Student: What is the target?

Tutor: A DUF600 family protein from Alphaproteobacteria, possibly just one domain of it.

Student: Here is its sequence: MTFDKVRADALIVEIGRMIAADPSYVSRDWIGAALVIEVAPRRRMYGFVYLADGDWEAETPGDFEIIEKAETLSDIMAVEDKRWTRCLVQLTQPGPELKIQFDYGSEDWNVSPSNHVEMVDKLRP

And the starting nanobody: QVQLVESGGALVQPGGSLRLSCAASGFPLRLASVRWYRQAPGKEREWVAGMFASDGATSYEDSVKGRFTISRDDARNTVYLQMNSLKPEDTAVYYCNVINLFSYWGQGTQVTVSS

Modelled complex:
Amino acid sequence: MTFDKVRADALIVEIGRMIAADPSYVSRDWIGAALVIEVAPRRRMYGFVYLADGDWEAETPGDFEIIEKAETLSDIMAVEDKRWTRCLVQLTQPGPELKIQFDYGSEDWNVSPSNHVEMVDKLRP
Amino acid sequence: QVQLVESGGALVQPGGSLRLSCAASGFPLRLASVRWYRQAPGKEREWVAGMFASDGATSYEDSVKGRFTISRDDARNTVYLQMNSLKPEDTAVYYCNVINLFSYWGQGTQVTVSS
């Protein structure tokens, strides 16, 4: 069984556009961005922007509609009993170019105060 | 556990001023990016102002530039939004948003600008 790839691709592009257009991202001169979107069991995001001067900072969009679209994307992509609960969106300037990966339960994208610097490097686009 | 409490919202006449406060506990605000959002009845929540953790740089939505100022008092672990020259269109619930590892939100404080 397959899913509706046309709908999924349109949502992926829209999610990427919404991240790049968020005021916190527009107000910064970023060259890369990484955002982990968790749709279950909790609806939350964490992420980083990577700046042209080589610095980084923790950043997430303020618009919860992004998580709602990620939930819809997960529903569209669900085939039989396989459903992802987290995705990683990466943006790279210029363009920006978009890359997305999905966690069906085997990814180690968990973040904590003790490992967050490691995650900065791991998630760098 | 991070908690954010906004205060300072009030009824004020057009042209008046208010200072909103967002008191944080459970995390030093000097390590976080801070943002103010607002939501008017029947409208989507909109970004108003931000201050970045890394360099303290500030940015503002165009309609509030020159009227609103975001600032931080590290000793009180509190961020402020000074709002001058208030207009009826500034009427909204104002929310504090803090980016540490995750995003945290306060409960909001009501600002009403009416004659």

Where is the site?

Tutor: Numbering each chain sequentially, it includes the target's helical stretch around Ser24, nearby Arg28, a strand and loop from Asp55 to Gly62, and a patch around Tyr46, Val111 and Pro113. All structures and changes in binding here come from prediction, not measurement.

Student: What does the binder mutation F52H do, in CDR2?

Tutor: Predicted affinity is about the same. Phe52 lies against the target's Arg28 and Glu57; histidine keeps Arg28, loses Glu57 and hydrogen-bonds to Ser27, perhaps an even trade. The starting design remains the parent, our best so far.

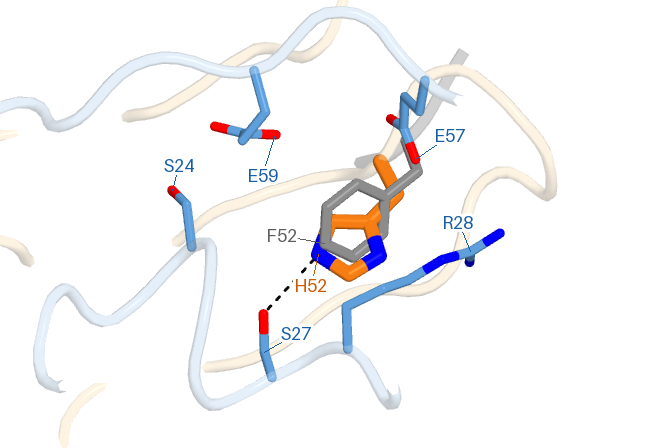
F52H near target Ser27, Arg28 and Glu57, with the old side chain gray, the new orange and target residues blue. Each close-up shows one of several predicted models, with close polar atoms joined by dashes; the text goes by what most predictions agree on, which may be fewer bonds.

Student: And L101I, in CDR3?

Tutor: It is predicted to stabilize the complex, and is kept. Both side chains contact the target's Pro113 and His116, but isoleucine exchanges Ser112 for Val111. Its earlier branch may fit this nonpolar surface better.

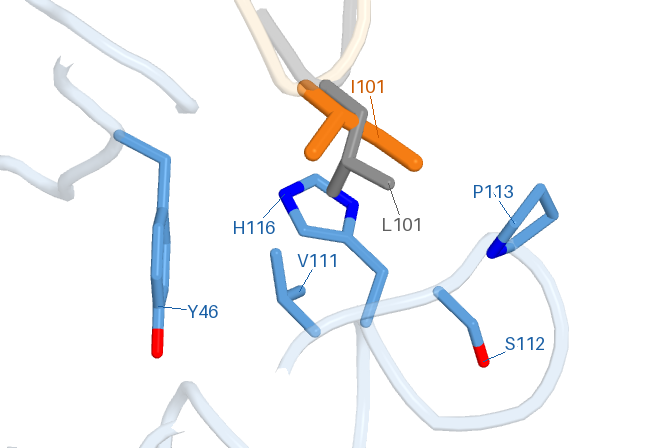
L101I beside target Val111, Ser112, Pro113 and His116.

Student: What about S33W, D55Q and I101K together?

Tutor: That scores far below the parent, with no reliable placement on the target. It enlarges CDR1's Ser33 beside the target's Glu57 and Ala58, removes the charge pairing binder Asp55 with target Arg28, and puts a charge on the Val111 patch. Any could be responsible.

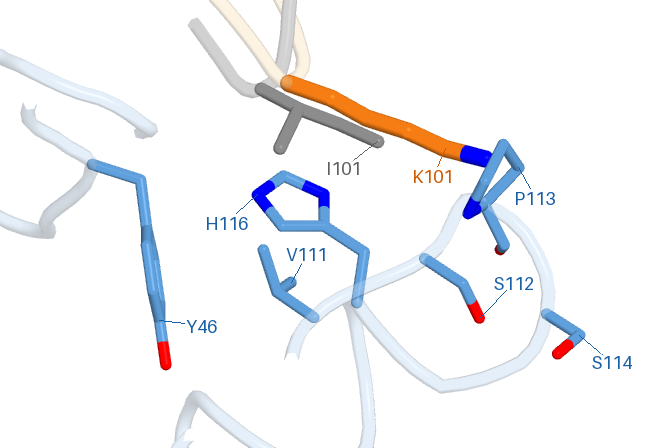
I101K overlaid on the parent's pose, near target Val111, Pro113 and His116.

Student: Next, R35Y with F52M?

Tutor: A much poorer predicted binder, whose position is uncertain. In the parent, CDR1's Arg35 forms a salt bridge with the target's Glu59 and hydrogen-bonds to Ser24 and the Thr60 backbone. Tyrosine lacks that charge, while methionine removes the ring beside target Arg28. This trial cannot separate the two.

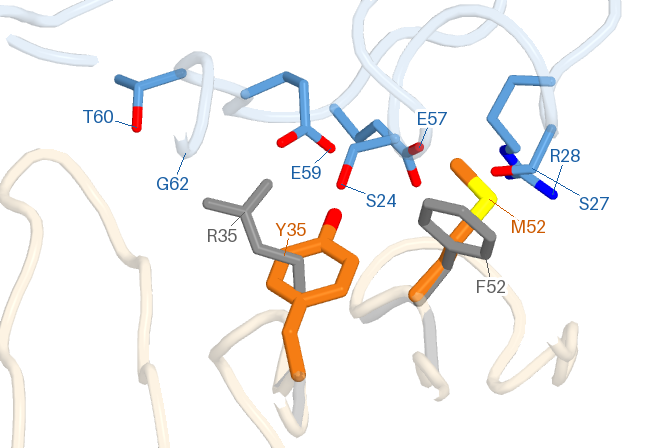
R35Y and F52M overlaid on the parent's pose, near target Ser24, Arg28 and Glu59.

Student: How do S54T and I99V fare?

Tutor: Predicted affinity is higher, and both carry forward. In CDR2, Thr54 retains serine's hydrogen bonds to the target's Arg28 and Glu57 and also nestles against Glu57, plausibly through its extra methyl. In CDR3, the smaller Val99 contacts target Glu59 instead of Ala58. Binder Arg35 loses some packing against target Ser24. Neither mutation can take sole credit.

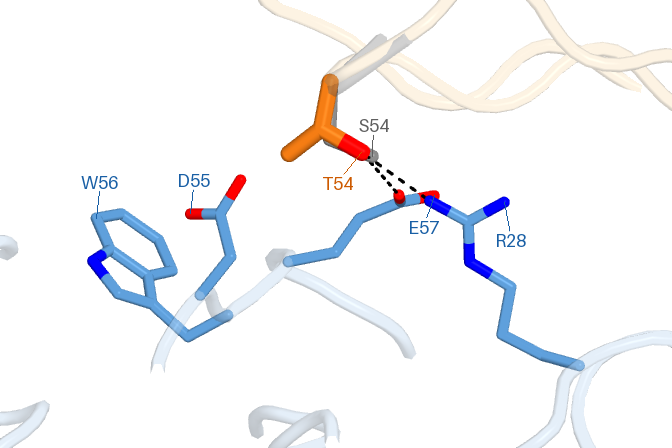
S54T beside target Arg28 and Glu57.

Student: Suppose CDR2 takes F52S, T54I and S59L.

Tutor: They are predicted to destabilize the complex greatly. Ser52 hydrogen-bonds to the target's Glu57 but gives up the ring's packing against Ser27, Arg28 and Glu57. Ile54 still touches Glu57, without threonine's hydrogen bonds. Leu59 makes fuller contact with target Ser27, apparently too little compensation.

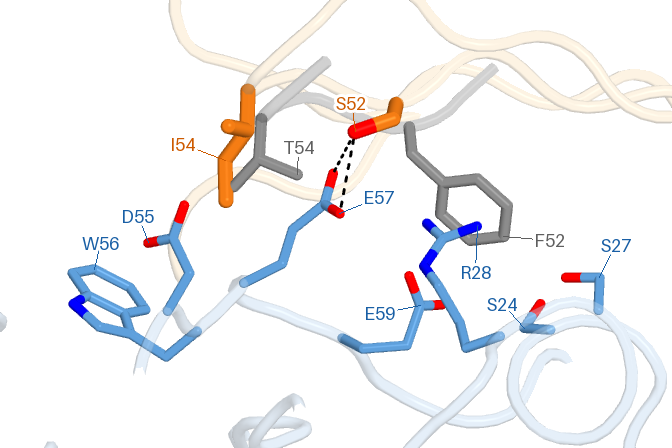
T54I and F52S near target Ser27, Arg28 and Glu57.

Student: And A53H with I101H?

Tutor: The pair scores far below the parent. Yet CDR2's His53 adds packing and a hydrogen bond to target Glu57, binder Ser33 bonds there too, and His101 adds target Ser112 to isoleucine's contacts. These gains do not explain the result, though a polar ring may suit the Val111 patch poorly.

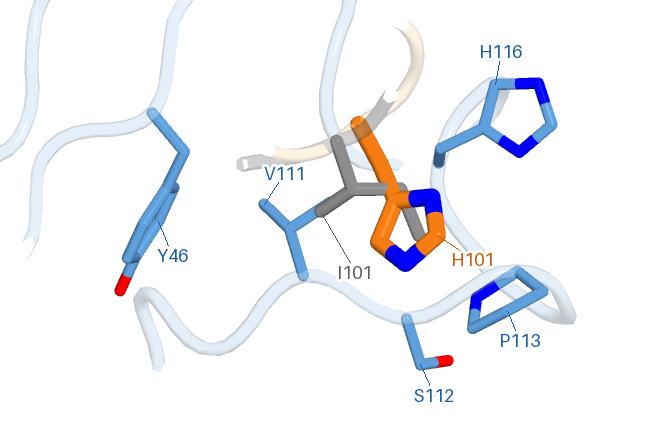
I101H beside target Val111, Ser112, Pro113 and His116.

Student: What does R35Y do alone?

Tutor: Predicted affinity is far lower, and no dependable binding arrangement emerges. This mutation is therefore damaging by itself. Presumably a rigid, neutral ring cannot replace the charged group linking the target's Ser24, Glu59 and Thr60.

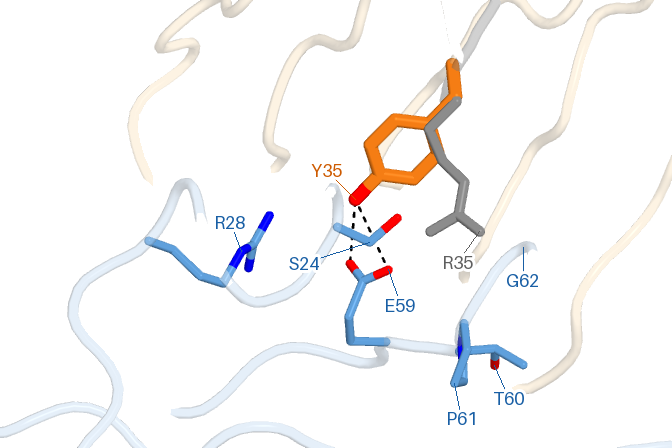
R35Y near target Ser24, Glu59 and Thr60.

Student: How about T54N and F102D?

Tutor: They make a much poorer predicted binder. Asn54 touches the target's Glu57 but loses the hydrogen bonds to it and Arg28. CDR3's Phe102 spans target Arg44, Met45, Tyr46 and Val111; aspartate offers only a salt bridge to Arg44, probably a poor exchange for that broad coverage. Binder Ile101 also shifts from target His116 to Ser112.

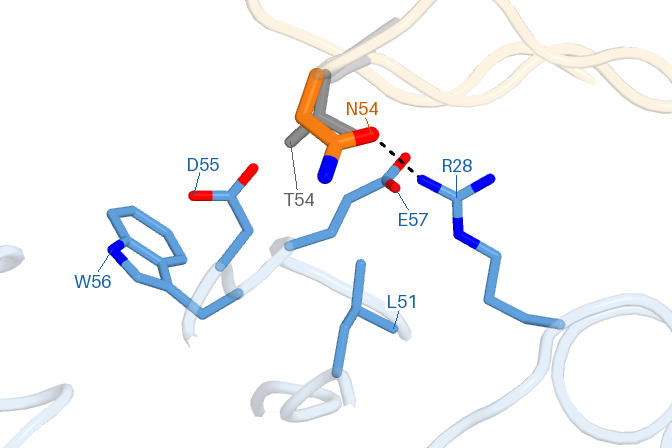
T54N beside target Arg28 and Glu57.

Student: What happens with S103V, in CDR3?

Tutor: It is predicted to destabilize the complex substantially. Serine only grazes the target's Met45 and Thr60. Valine presses against Thr60, but neighboring Phe102 loses target Met45, suggesting that the added bulk disturbs the ring's seating.

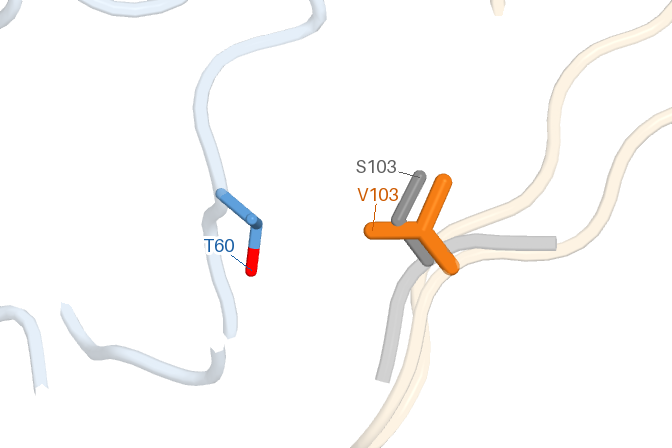
S103V beside target Thr60.

Student: And R35Y combined with T54S?

Tutor: It scores far below the parent, with no trustworthy model of the complex. Ser54 bonded to the target's Arg28 and Glu57 in the starting design, so losing arginine's links to Ser24, Glu59 and Thr60 is the likelier cause.

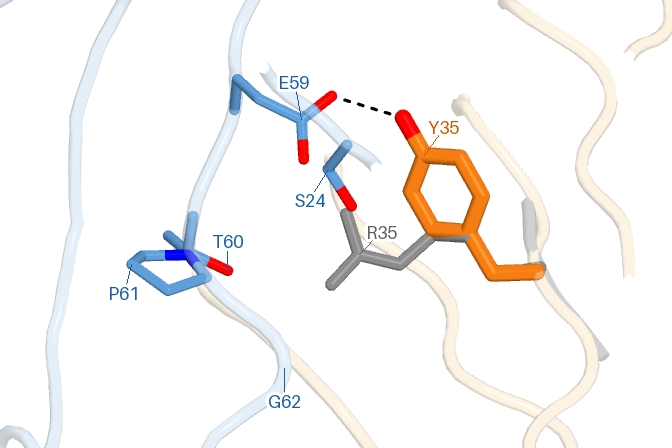
R35Y near target Ser24, Glu59 and Thr60.

Student: What of F52D with T54W?

Tutor: Predicted affinity is much lower, and the placement is unresolved. Both positions face the target's Arg28 and Glu57. Aspartate replaces a ring with a charge that Glu57 could repel, while tryptophan removes threonine's hydroxyl and may be too large.

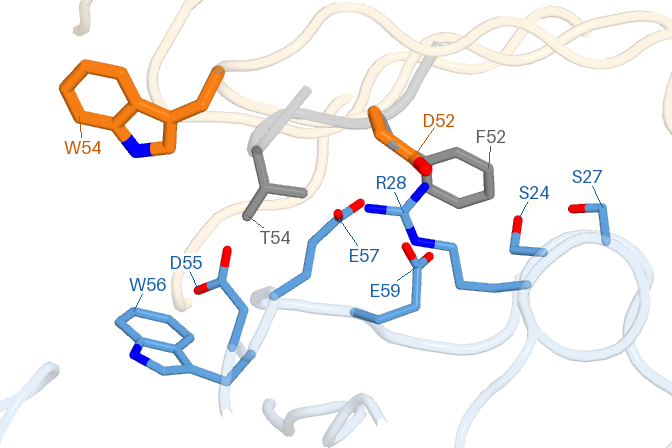
F52D and T54W overlaid on the parent's pose, near target Arg28 and Glu57.

Student: And S103P?

Tutor: That is a far poorer predicted binder. Like valine, proline increases contact with the target's Thr60, and Phe102 now loses both target Met45 and Val111. Both variants suggest that serine helps CDR3 present that ring.

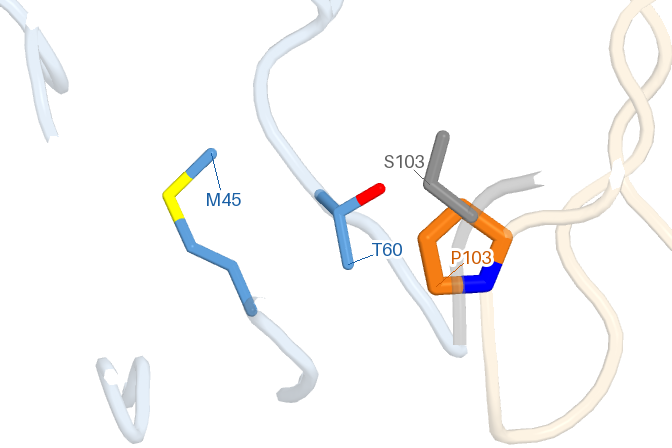
S103P beside target Met45 and Thr60.

Student: What do F52H, T54L and A57S do in CDR2?

Tutor: They are predicted to stabilize the complex, giving a new parent. His52 lies against the target's Ser24, Arg28 and Glu57 and hydrogen-bonds to Ser27 and Glu57. Leu54 gives up the bond to Arg28 but rests on target Asp55 and Glu57, with a backbone hydrogen bond to the latter. Binder Ser57, like alanine, only brushes Arg28. F52H alone was neutral on the starting design, so histidine's bonding may complement leucine's packing, but no trial isolates that.

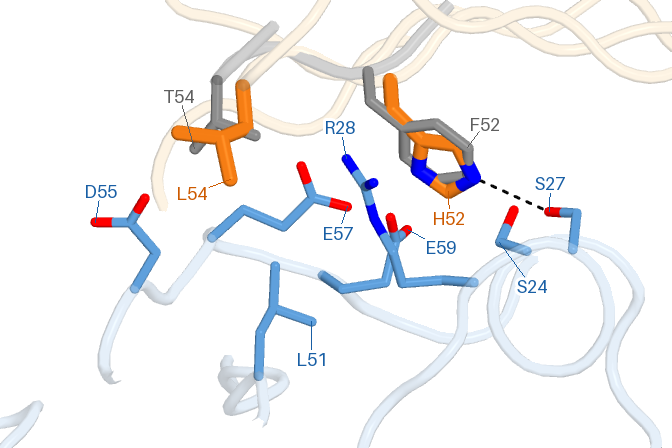
F52H and T54L near target Ser27, Arg28, Asp55 and Glu57.

Student: How about A53D and F102W?

Tutor: Predicted affinity drops greatly, and the binder's position is unclear. Aspartate puts a negative charge near the target's Glu57, which alanine only skims. Tryptophan may overfill phenylalanine's place against target Arg44, Met45, Tyr46 and Val111. Either could account for it.

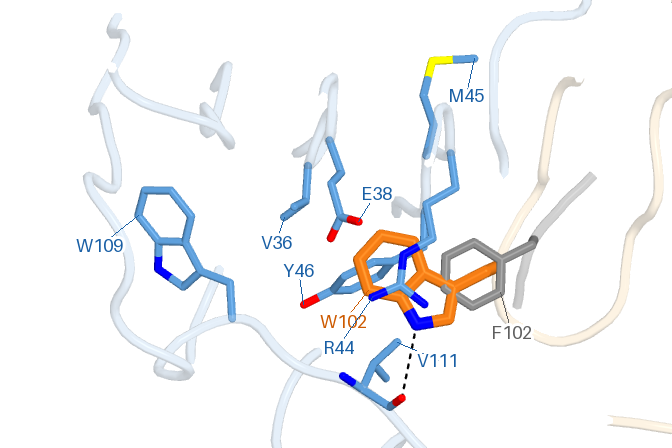
F102W near target Arg44, Met45, Tyr46 and Val111.

Student: And H52D, V99R and F102D?

Tutor: That scores far below the parent, without a credible docking position. The binder loses its rings beside target Arg28 and Tyr46, and a long arginine replaces the compact valine against target Ala58 and Glu59. Their separate effects are unknown.

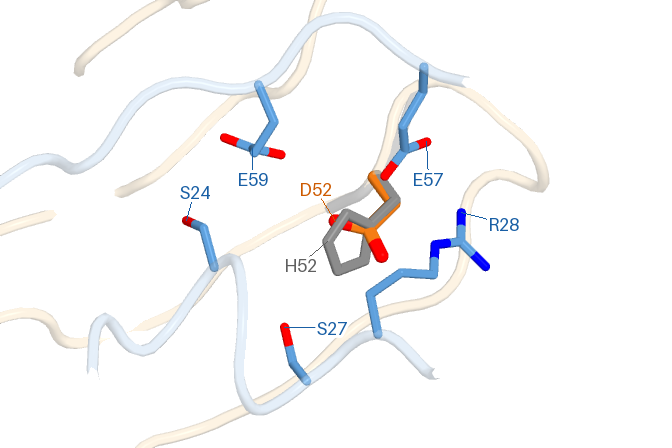
H52D overlaid on the parent's pose, near target Ser27, Arg28 and Glu57.

Student: Which design is best overall?

Tutor: The one carrying F52H, S54L, A57S, I99V and L101I relative to the start. It is a far better predicted binder, with a confidently modelled interface: QVQLVESGGALVQPGGSLRLSCAASGFPLRLASVRWYRQAPGKEREWVAGMHALDGSTSYEDSVKGRFTISRDDARNTVYLQMNSLKPEDTAVYYCNVVNIFSYWGQGTQVTVSS

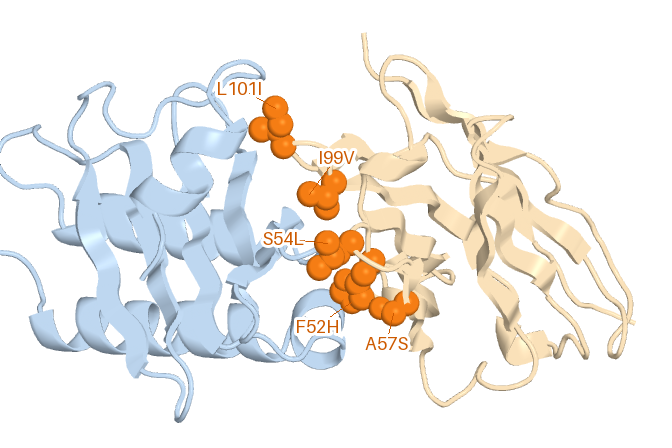
The final complex, target pale blue and binder pale orange, with side chains that differ from the start as orange spheres.

Student: So what does this target want?

Tutor: The predictions favor two positive-negative pairings: binder Arg35 with target Glu59, and binder Asp55 with target Arg28, though Asp55 is never varied alone. Around target Arg28 and Glu57, they favor a ring at binder position 52, with histidine and Leu54 the best combination tried. In CDR3, they favor compact Val99 against target Ala58 and Glu59, branched Ile101 against Val111, Pro113 and His116, and Phe102 across Arg44, Met45, Tyr46 and Val111. The framework's Trp47 and Trp105 add contact with target Pro23 and Gly62, respectively.

They argue against tyrosine at binder position 35 and valine or proline at 103. Less certainly, since these come only in combinations, they disfavor acids near target Glu57, polar or charged side chains at binder positions 101 and 102, and tryptophan at 33, 54 or 102.